The starting design was a 126-residue nanobody (VHH) that had no reliably predicted position on its target, an 8-oxo-dGTP diphosphatase from Rhodobacterales. All structures and binding outcomes described here were computed, not measured.

Target sequence: MSEGFRVVGPLPDPVRWRVAAVLARDRQGRVLMQLRDVVPGIVAPGKWSLFGGGIEPGETPEAAARREFHEETGIDISADGLQPLVMFASQARADAVVHVFALDRRIGTQDISLAEGAGFGFLTRTQVAQFDLIDNYRRTLLELDDF

Starting sequence: EVQLVESGGGLVQPGGSLRLSCAASGFTFSSYTMYWVRQAPGKGLEWVATIRKGDGSTYYVDSVKGRFTISRDNAKKSLYLQMNSLRAEDTAVYYCARGHRYSGYYYSEEELFEYRGQGTLVTVSS

Modelled complex:
């Protein structure tokens, strides 16, 4: 059920949607984040989030994390370690659970070919505290031991 | 305008085969994950199969694995479902559905896809 994730807060019952997201860092320890588009109908418009997306029916959370990260950033992480980090209820959508994985490999700006979103950035701890993030991502990031 | 038009449904005996087609227009077909969903009489929508944009990875509900094959032809903007070894339980209206441009993070099963067609009826009966 939680399979290596630290569960933060109550999870929905039933779970109707499952989401996978990737926490990736650069050599300075900054966190890679996506600035979400401001378009009609998009959830959390203009907020910063981790790269990720919906888990397809019949797909594992890890497979979805690798797939979405590649689609959105152009970075193939099929050979890299992905460690379960946290699970929590989505603040943006009732009955949704977010699975956050930590990527073992450090990445840089030159690795990224952005396919979605208004932009991306490697955020410092100060920027994470100040920028308009989805709150559960901010909480997760500020609680990291080495951030 | 986004349009999805399903065809190929009909009456078939148990064990038979049908091939469903979906003609798409009004959007860049190759850029979207596509789905088949079905609705049996008196029941809700059930996801049947997925074919991803990009790499074309496929996923199936357990009850149809090994019997159904989803495929797409991006040049013809067409989605297909080959249904073999049909059973009475497969009787339903089948819908072609398009996913959202931003991969599905915030959507219900009914909202897993942004648009669907009018459907095509498949009846499996002796």

Residues are numbered sequentially along each chain, not by an antibody scheme. Each step altered the parent sequence, meaning the best binder up to that point.

Once Y59→F + Y105→H were made, the binder was predicted to grip the target about as tightly as the parent sequence, which was kept. CDR2 lost a hydroxyl and CDR3 took a smaller ring, but neither design settled well enough to reveal contacts.

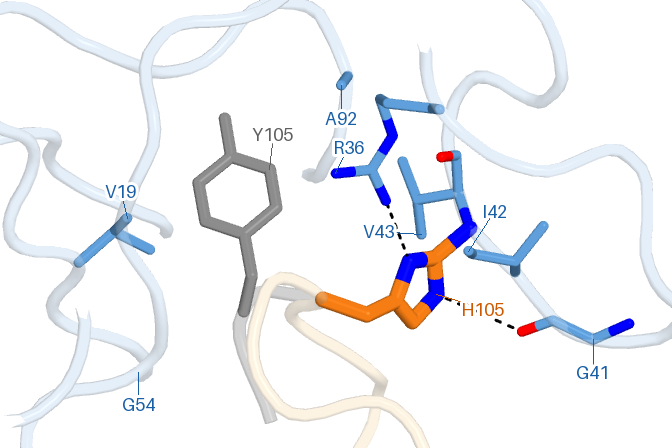
Y105→H is shown with the old side chain gray, the new one orange, and target residues, including V19, R36 and A92, blue. In every panel, a dashed line is a polar contact in that particular model; the text follows the consensus of the predictions, so the two can differ.

Carrying Y35→N + G104→T, the binder bound worse in the prediction. The pair removed a CDR1 ring and a flexible CDR3 glycine, but no dependable contacts explained the decline.

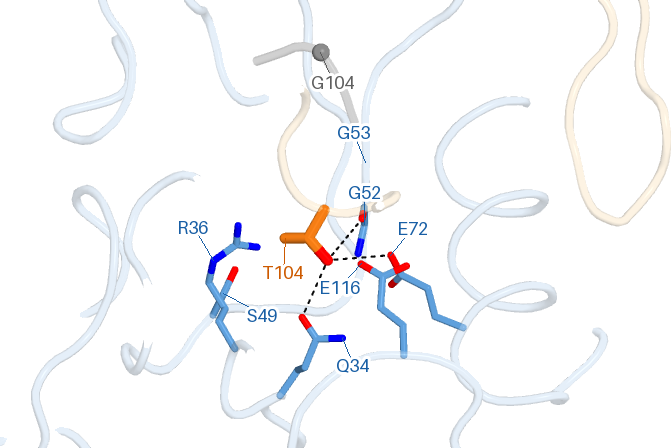
G104→T is shown near target Q34, R36 and E72, with the old binder laid onto the new pose.

The S103→L + Y106→V variant was expected to bind less avidly than the parent sequence. Two hydroxyl-bearing CDR3 residues became aliphatic; the placement remained uncertain, as did the cause.

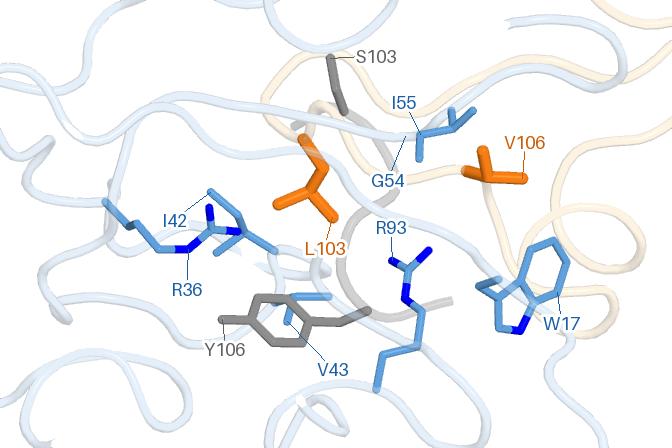
S103→L + Y106→V are shown near target W17, I42 and V43, with the old binder laid onto the new pose.

Once S108→F was made, the modelled grip tightened. The binder now took a defined position, with the new CDR3 ring against target loop residues G41 and V43. The larger side chain probably supplied nonpolar packing that serine could not, and it was carried forward.

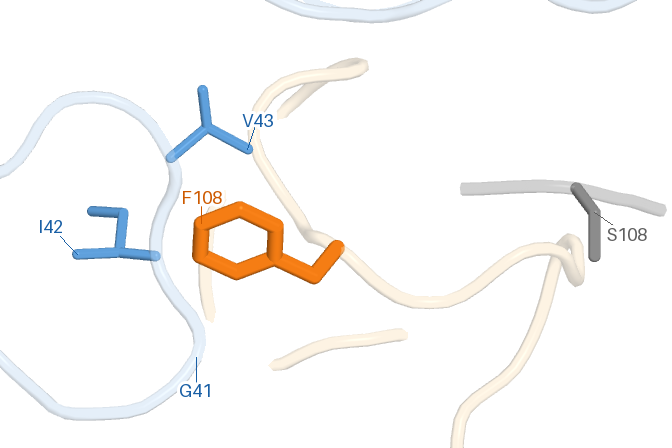
S108→F is shown beside target G41, I42 and V43, with the old binder laid onto the new pose.

Carrying R52→E + S103→Y, the binder was predicted to bind far worse. In CDR2, R52 had formed salt bridges with target E56 and E71, while S103 had only grazed target E68 and E116. Charge repulsion from glutamate or crowding by tyrosine could explain why the defined pose disappeared.

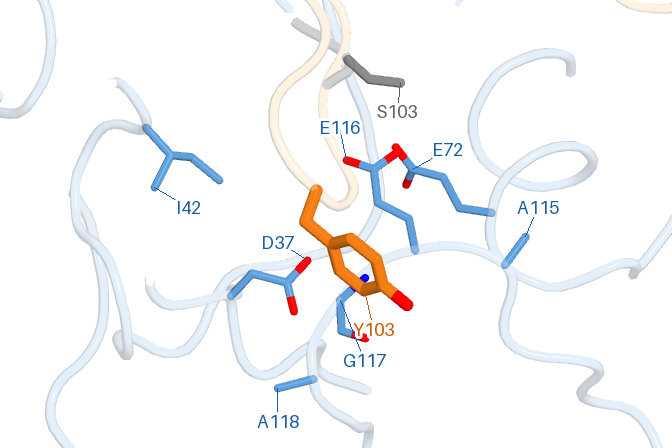
S103→Y is shown near target D37, E72 and E116, with the variant laid onto the earlier pose.

The R52→L + L112→Y variant was expected to bind far more avidly, and it became the parent sequence. L52 gave up the salt bridges but still rested on target E56, and no longer put a positive charge beside target R67. In CDR3, Y112 kept leucine's contact with target P57, added packing on W17 and hydrogen-bonded to the I55 backbone. Binder T33, Y35 and T50 gained contacts along target E56 and P57, although binder Y59 lost its hydrogen bond to target E59. Either substitution could have driven the gain.

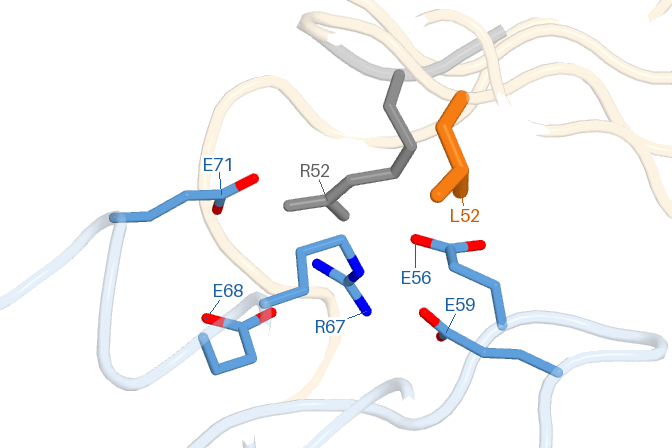
R52→L is shown among target E56, R67 and E71.

Once F108→T + E114→K were made, the computed grip was far looser. F108 had lain against target V43, whereas E114 had no steady partner. The variant could not be placed reliably, perhaps through lost packing, the charge reversal or both.

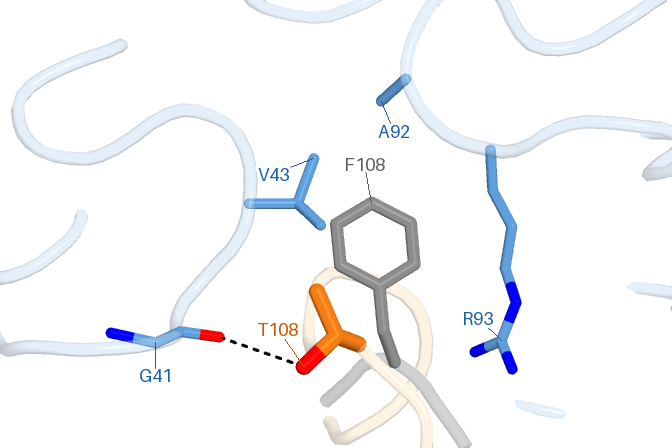
F108→T is shown near target G41, V43 and R93.

Carrying Y59→R + F113→T, the binder again bound far worse in the prediction. Y59 had covered target G58 and E59, and F113 had met target P57. Removing both rings plausibly undermined the hold on this loop, leaving no settled pose.

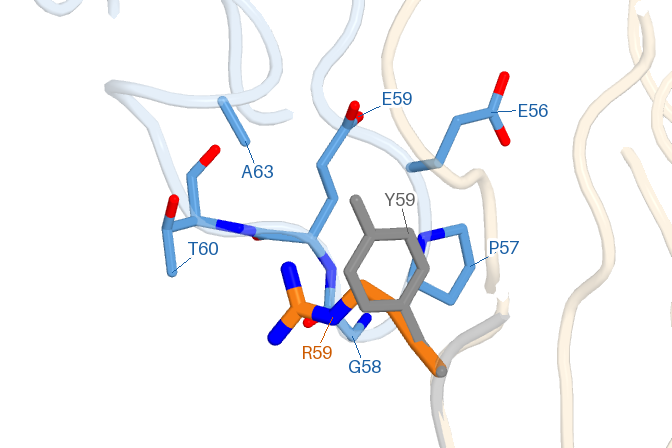
Y59→R is shown near target P57, G58 and E59, with the variant laid onto the earlier pose.

The Y102→H + F108→E variant was predicted to bind more avidly and was carried forward. Where tyrosine had only brushed target E116, H102 formed a hydrogen bond. E108 preserved the packing on target V43 and added a backbone-to-backbone hydrogen bond with G41. Binder Y106 traded packing on target R36 for a hydrogen bond to D37, and a backbone bond to target R93 passed from binder E109 to E110. The added hydrogen bonds probably helped, though neither substitution was tested alone.

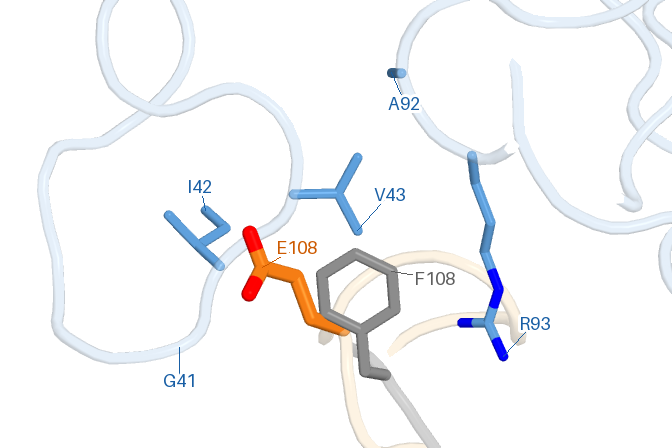
F108→E is shown beside target G41, V43 and R93.

Once H102→N + E111→L were made, the binder was expected to grip far more loosely. H102 had bonded to target E116, and E111 had formed a salt bridge with target R16. Leucine could not pair with that charge, and asparagine may have fallen short of its partner; the pose became uncertain.

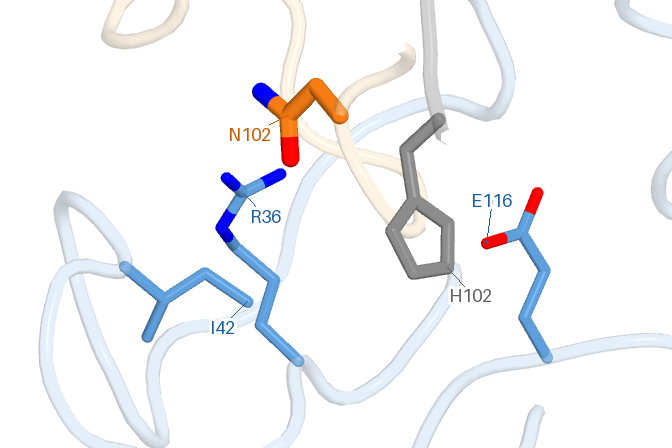
H102→N is shown near target R36, I42 and E116.

Carrying Y59→K alone, the binder was computed to bind far worse. Tyrosine had packed against target G58 and E59, and without it no dependable pose remained. As with arginine earlier, a flexible positive side chain seemed a poor replacement for a flat ring, even beside a glutamate.

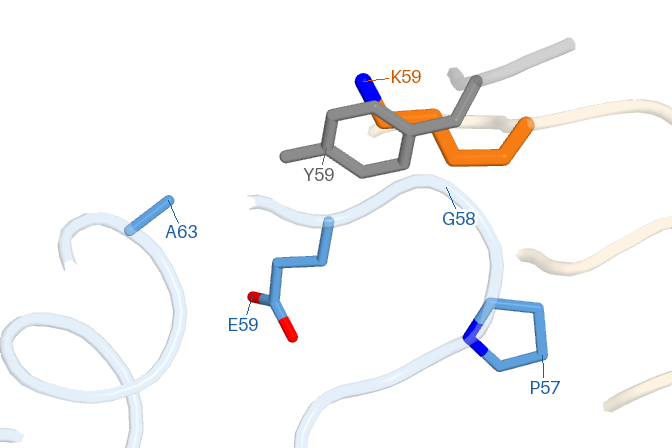
Y59→K is shown beside target P57, G58 and E59.

The S103→M + Y107→H variant was expected to bind less avidly. M103 touched target W17 and G54 but lacked serine's hydrogen bond to the G54 backbone. H107 bonded to the backbones of target G41 and I42, where tyrosine had packed, and lost the backbone bond to R93. Binder Y106 also released target D37 and E116. The new contacts apparently did not repay these losses.

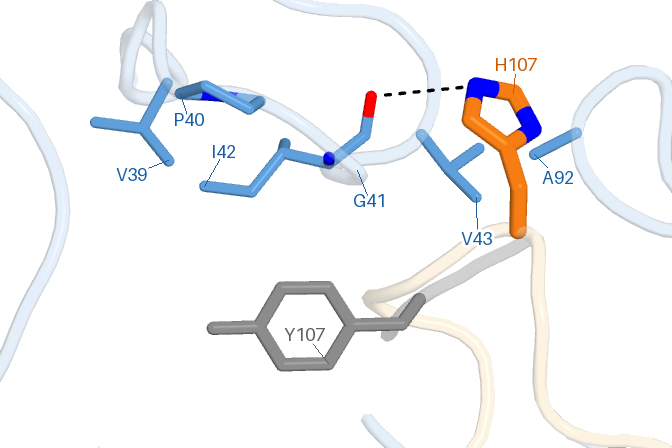
Y107→H is shown near target G41, I42 and V43.

Once E108→D was made, the predicted grip was far looser. Aspartate kept the charge but was one methylene shorter, and it only skimmed target G41, V43 and R93. Binder Y106 also lost its contacts with target D37, I42 and E116. Reach therefore seemed more important than charge here, consistent with phenylalanine's earlier benefit.

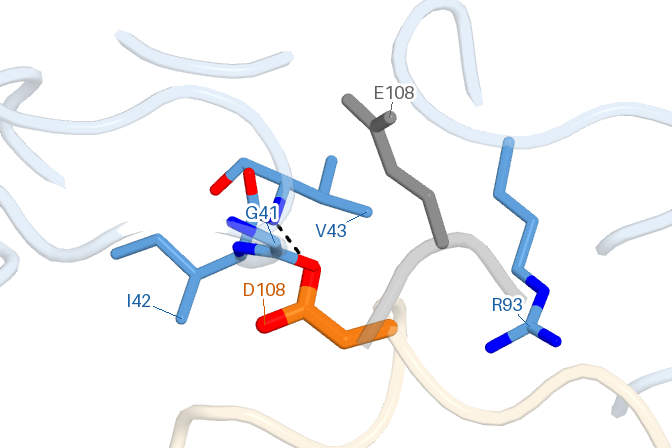
E108→D is shown beside target G41, V43 and R93.

Carrying G104→S, the binder bound worse in the prediction. Glycine had scarcely met target W17, and serine made only glancing contact with target R36, G52 and G53. The losses lay nearby, as binder Y106 left target D37 and E116, and binder E108 left target V43. Glycine may have allowed a loop shape that side chains disturbed.

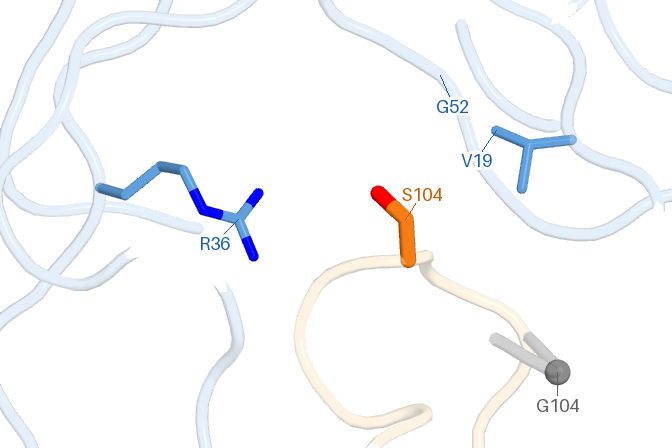
G104→S is shown near target V19, R36 and G52, with the old binder laid onto the new pose.

The Y107→D + Y112→L variant was predicted to bind less avidly. D107 kept the backbone bond to target R93 but no longer covered G41 and I42, while L112 reached target W17 but not P57. Binder S103 and Y106 also lost hydrogen bonds, suggesting that one or both rings had braced CDR3.

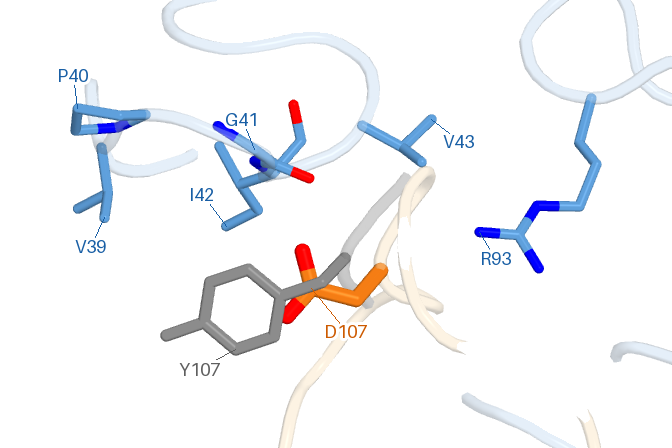
Y107→D is shown near target G41, I42 and R93.

Once Y35→K + L52→W were made, the modelled grip was far looser. Y35 had hydrogen-bonded to target E56 and lain against P57, with binder L52 also resting on E56. Losing the tyrosine or forcing in a bulky indole could explain why the variant found no settled position.

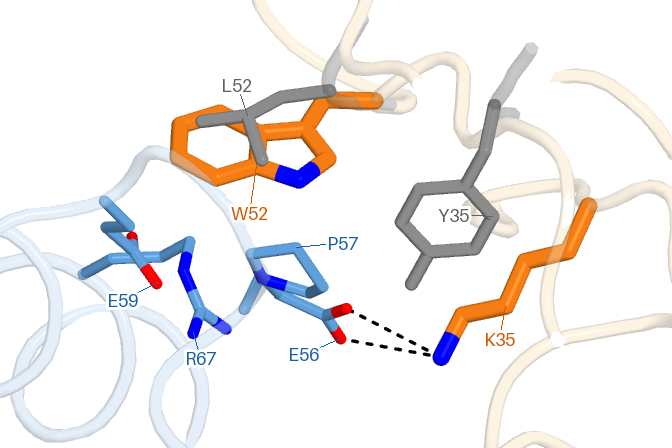
Y35→K + L52→W are shown near target E56, P57 and R67.

Carrying E108→T, the binder was expected to bind worse. Threonine exchanged the contacts with target G41 and V43 for a backbone bond to R93, and binder H102, S103 and Y106 lost hydrogen bonds. This step again suggested that a short side chain at 108 supported the loop poorly.

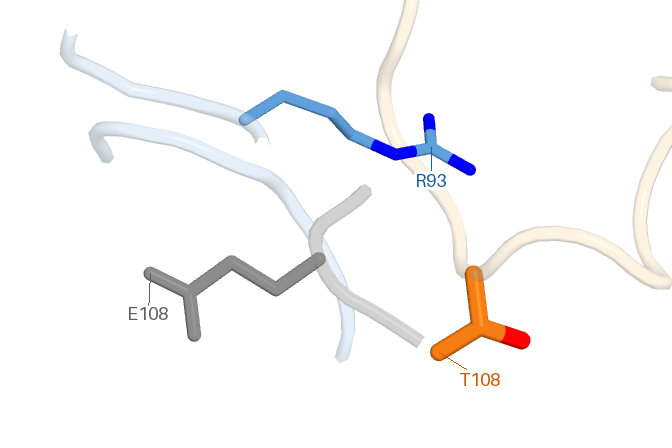
E108→T is shown beside target R93, with the old binder laid onto the new pose.

The G104→D + E110→D variant was predicted to bind less avidly. Unlike glycine, D104 hydrogen-bonded to target Q34, but it brought a probably unfavorable negative charge close to target E72 and E116. D110 kept the backbone bond to target R93 and lost that to R16. Binder H102, S103 and Y106 again lost hydrogen bonds.

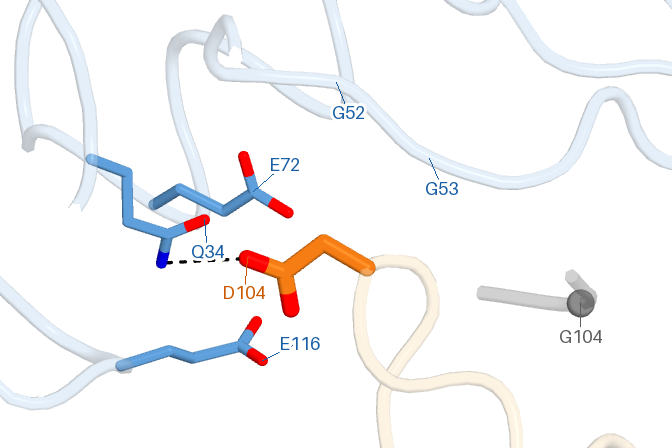
G104→D is shown near target Q34, E72 and E116, with the old binder laid onto the new pose.

The best design overall carried R52→L + Y102→H + S108→E + L112→Y. It had a confidently modelled interface and was predicted to bind far better than the start.

Final sequence: EVQLVESGGGLVQPGGSLRLSCAASGFTFSSYTMYWVRQAPGKGLEWVATILKGDGSTYYVDSVKGRFTISRDNAKKSLYLQMNSLRAEDTAVYYCARGHRHSGYYYEEEEYFEYRGQGTLVTVSS

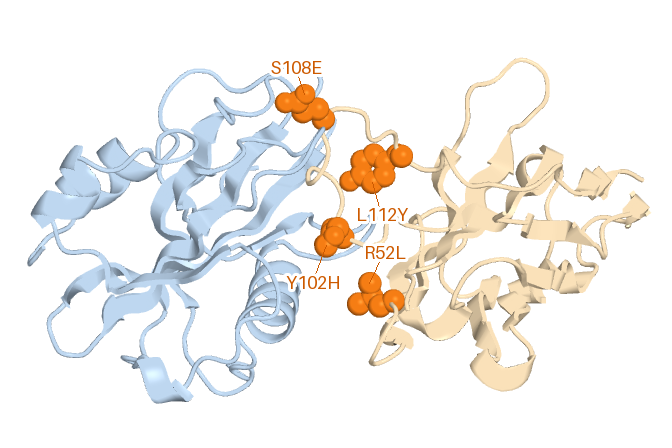
The final complex is shown with the target pale blue, the binder pale orange and the substituted side chains as orange spheres.

For this target, the predictions favored a largely aromatic cover over its loop from E56 to E59, supplied by binder Y35, W47, Y59, Y112 and F113, with a modest nonpolar leucine at 52. They also favored a CDR3 combining packing with polar contacts: Y106 and Y107 along the target's G41 to V43 loop, and a side chain at 108 long enough to reach target V43. Binder H102 and S103 provided hydrogen bonds to target E116 and G54, respectively, and acidic binder E111 paired with target R16.

Single substitutions argued most clearly against lysine at binder position 59, aspartate or threonine at 108, and replacing the glycine at 104 even with serine. Paired substitutions, with less certain attribution, disfavored an acidic or very bulky residue at 52, larger side chains at 103, and removal of the rings covering the target's loops.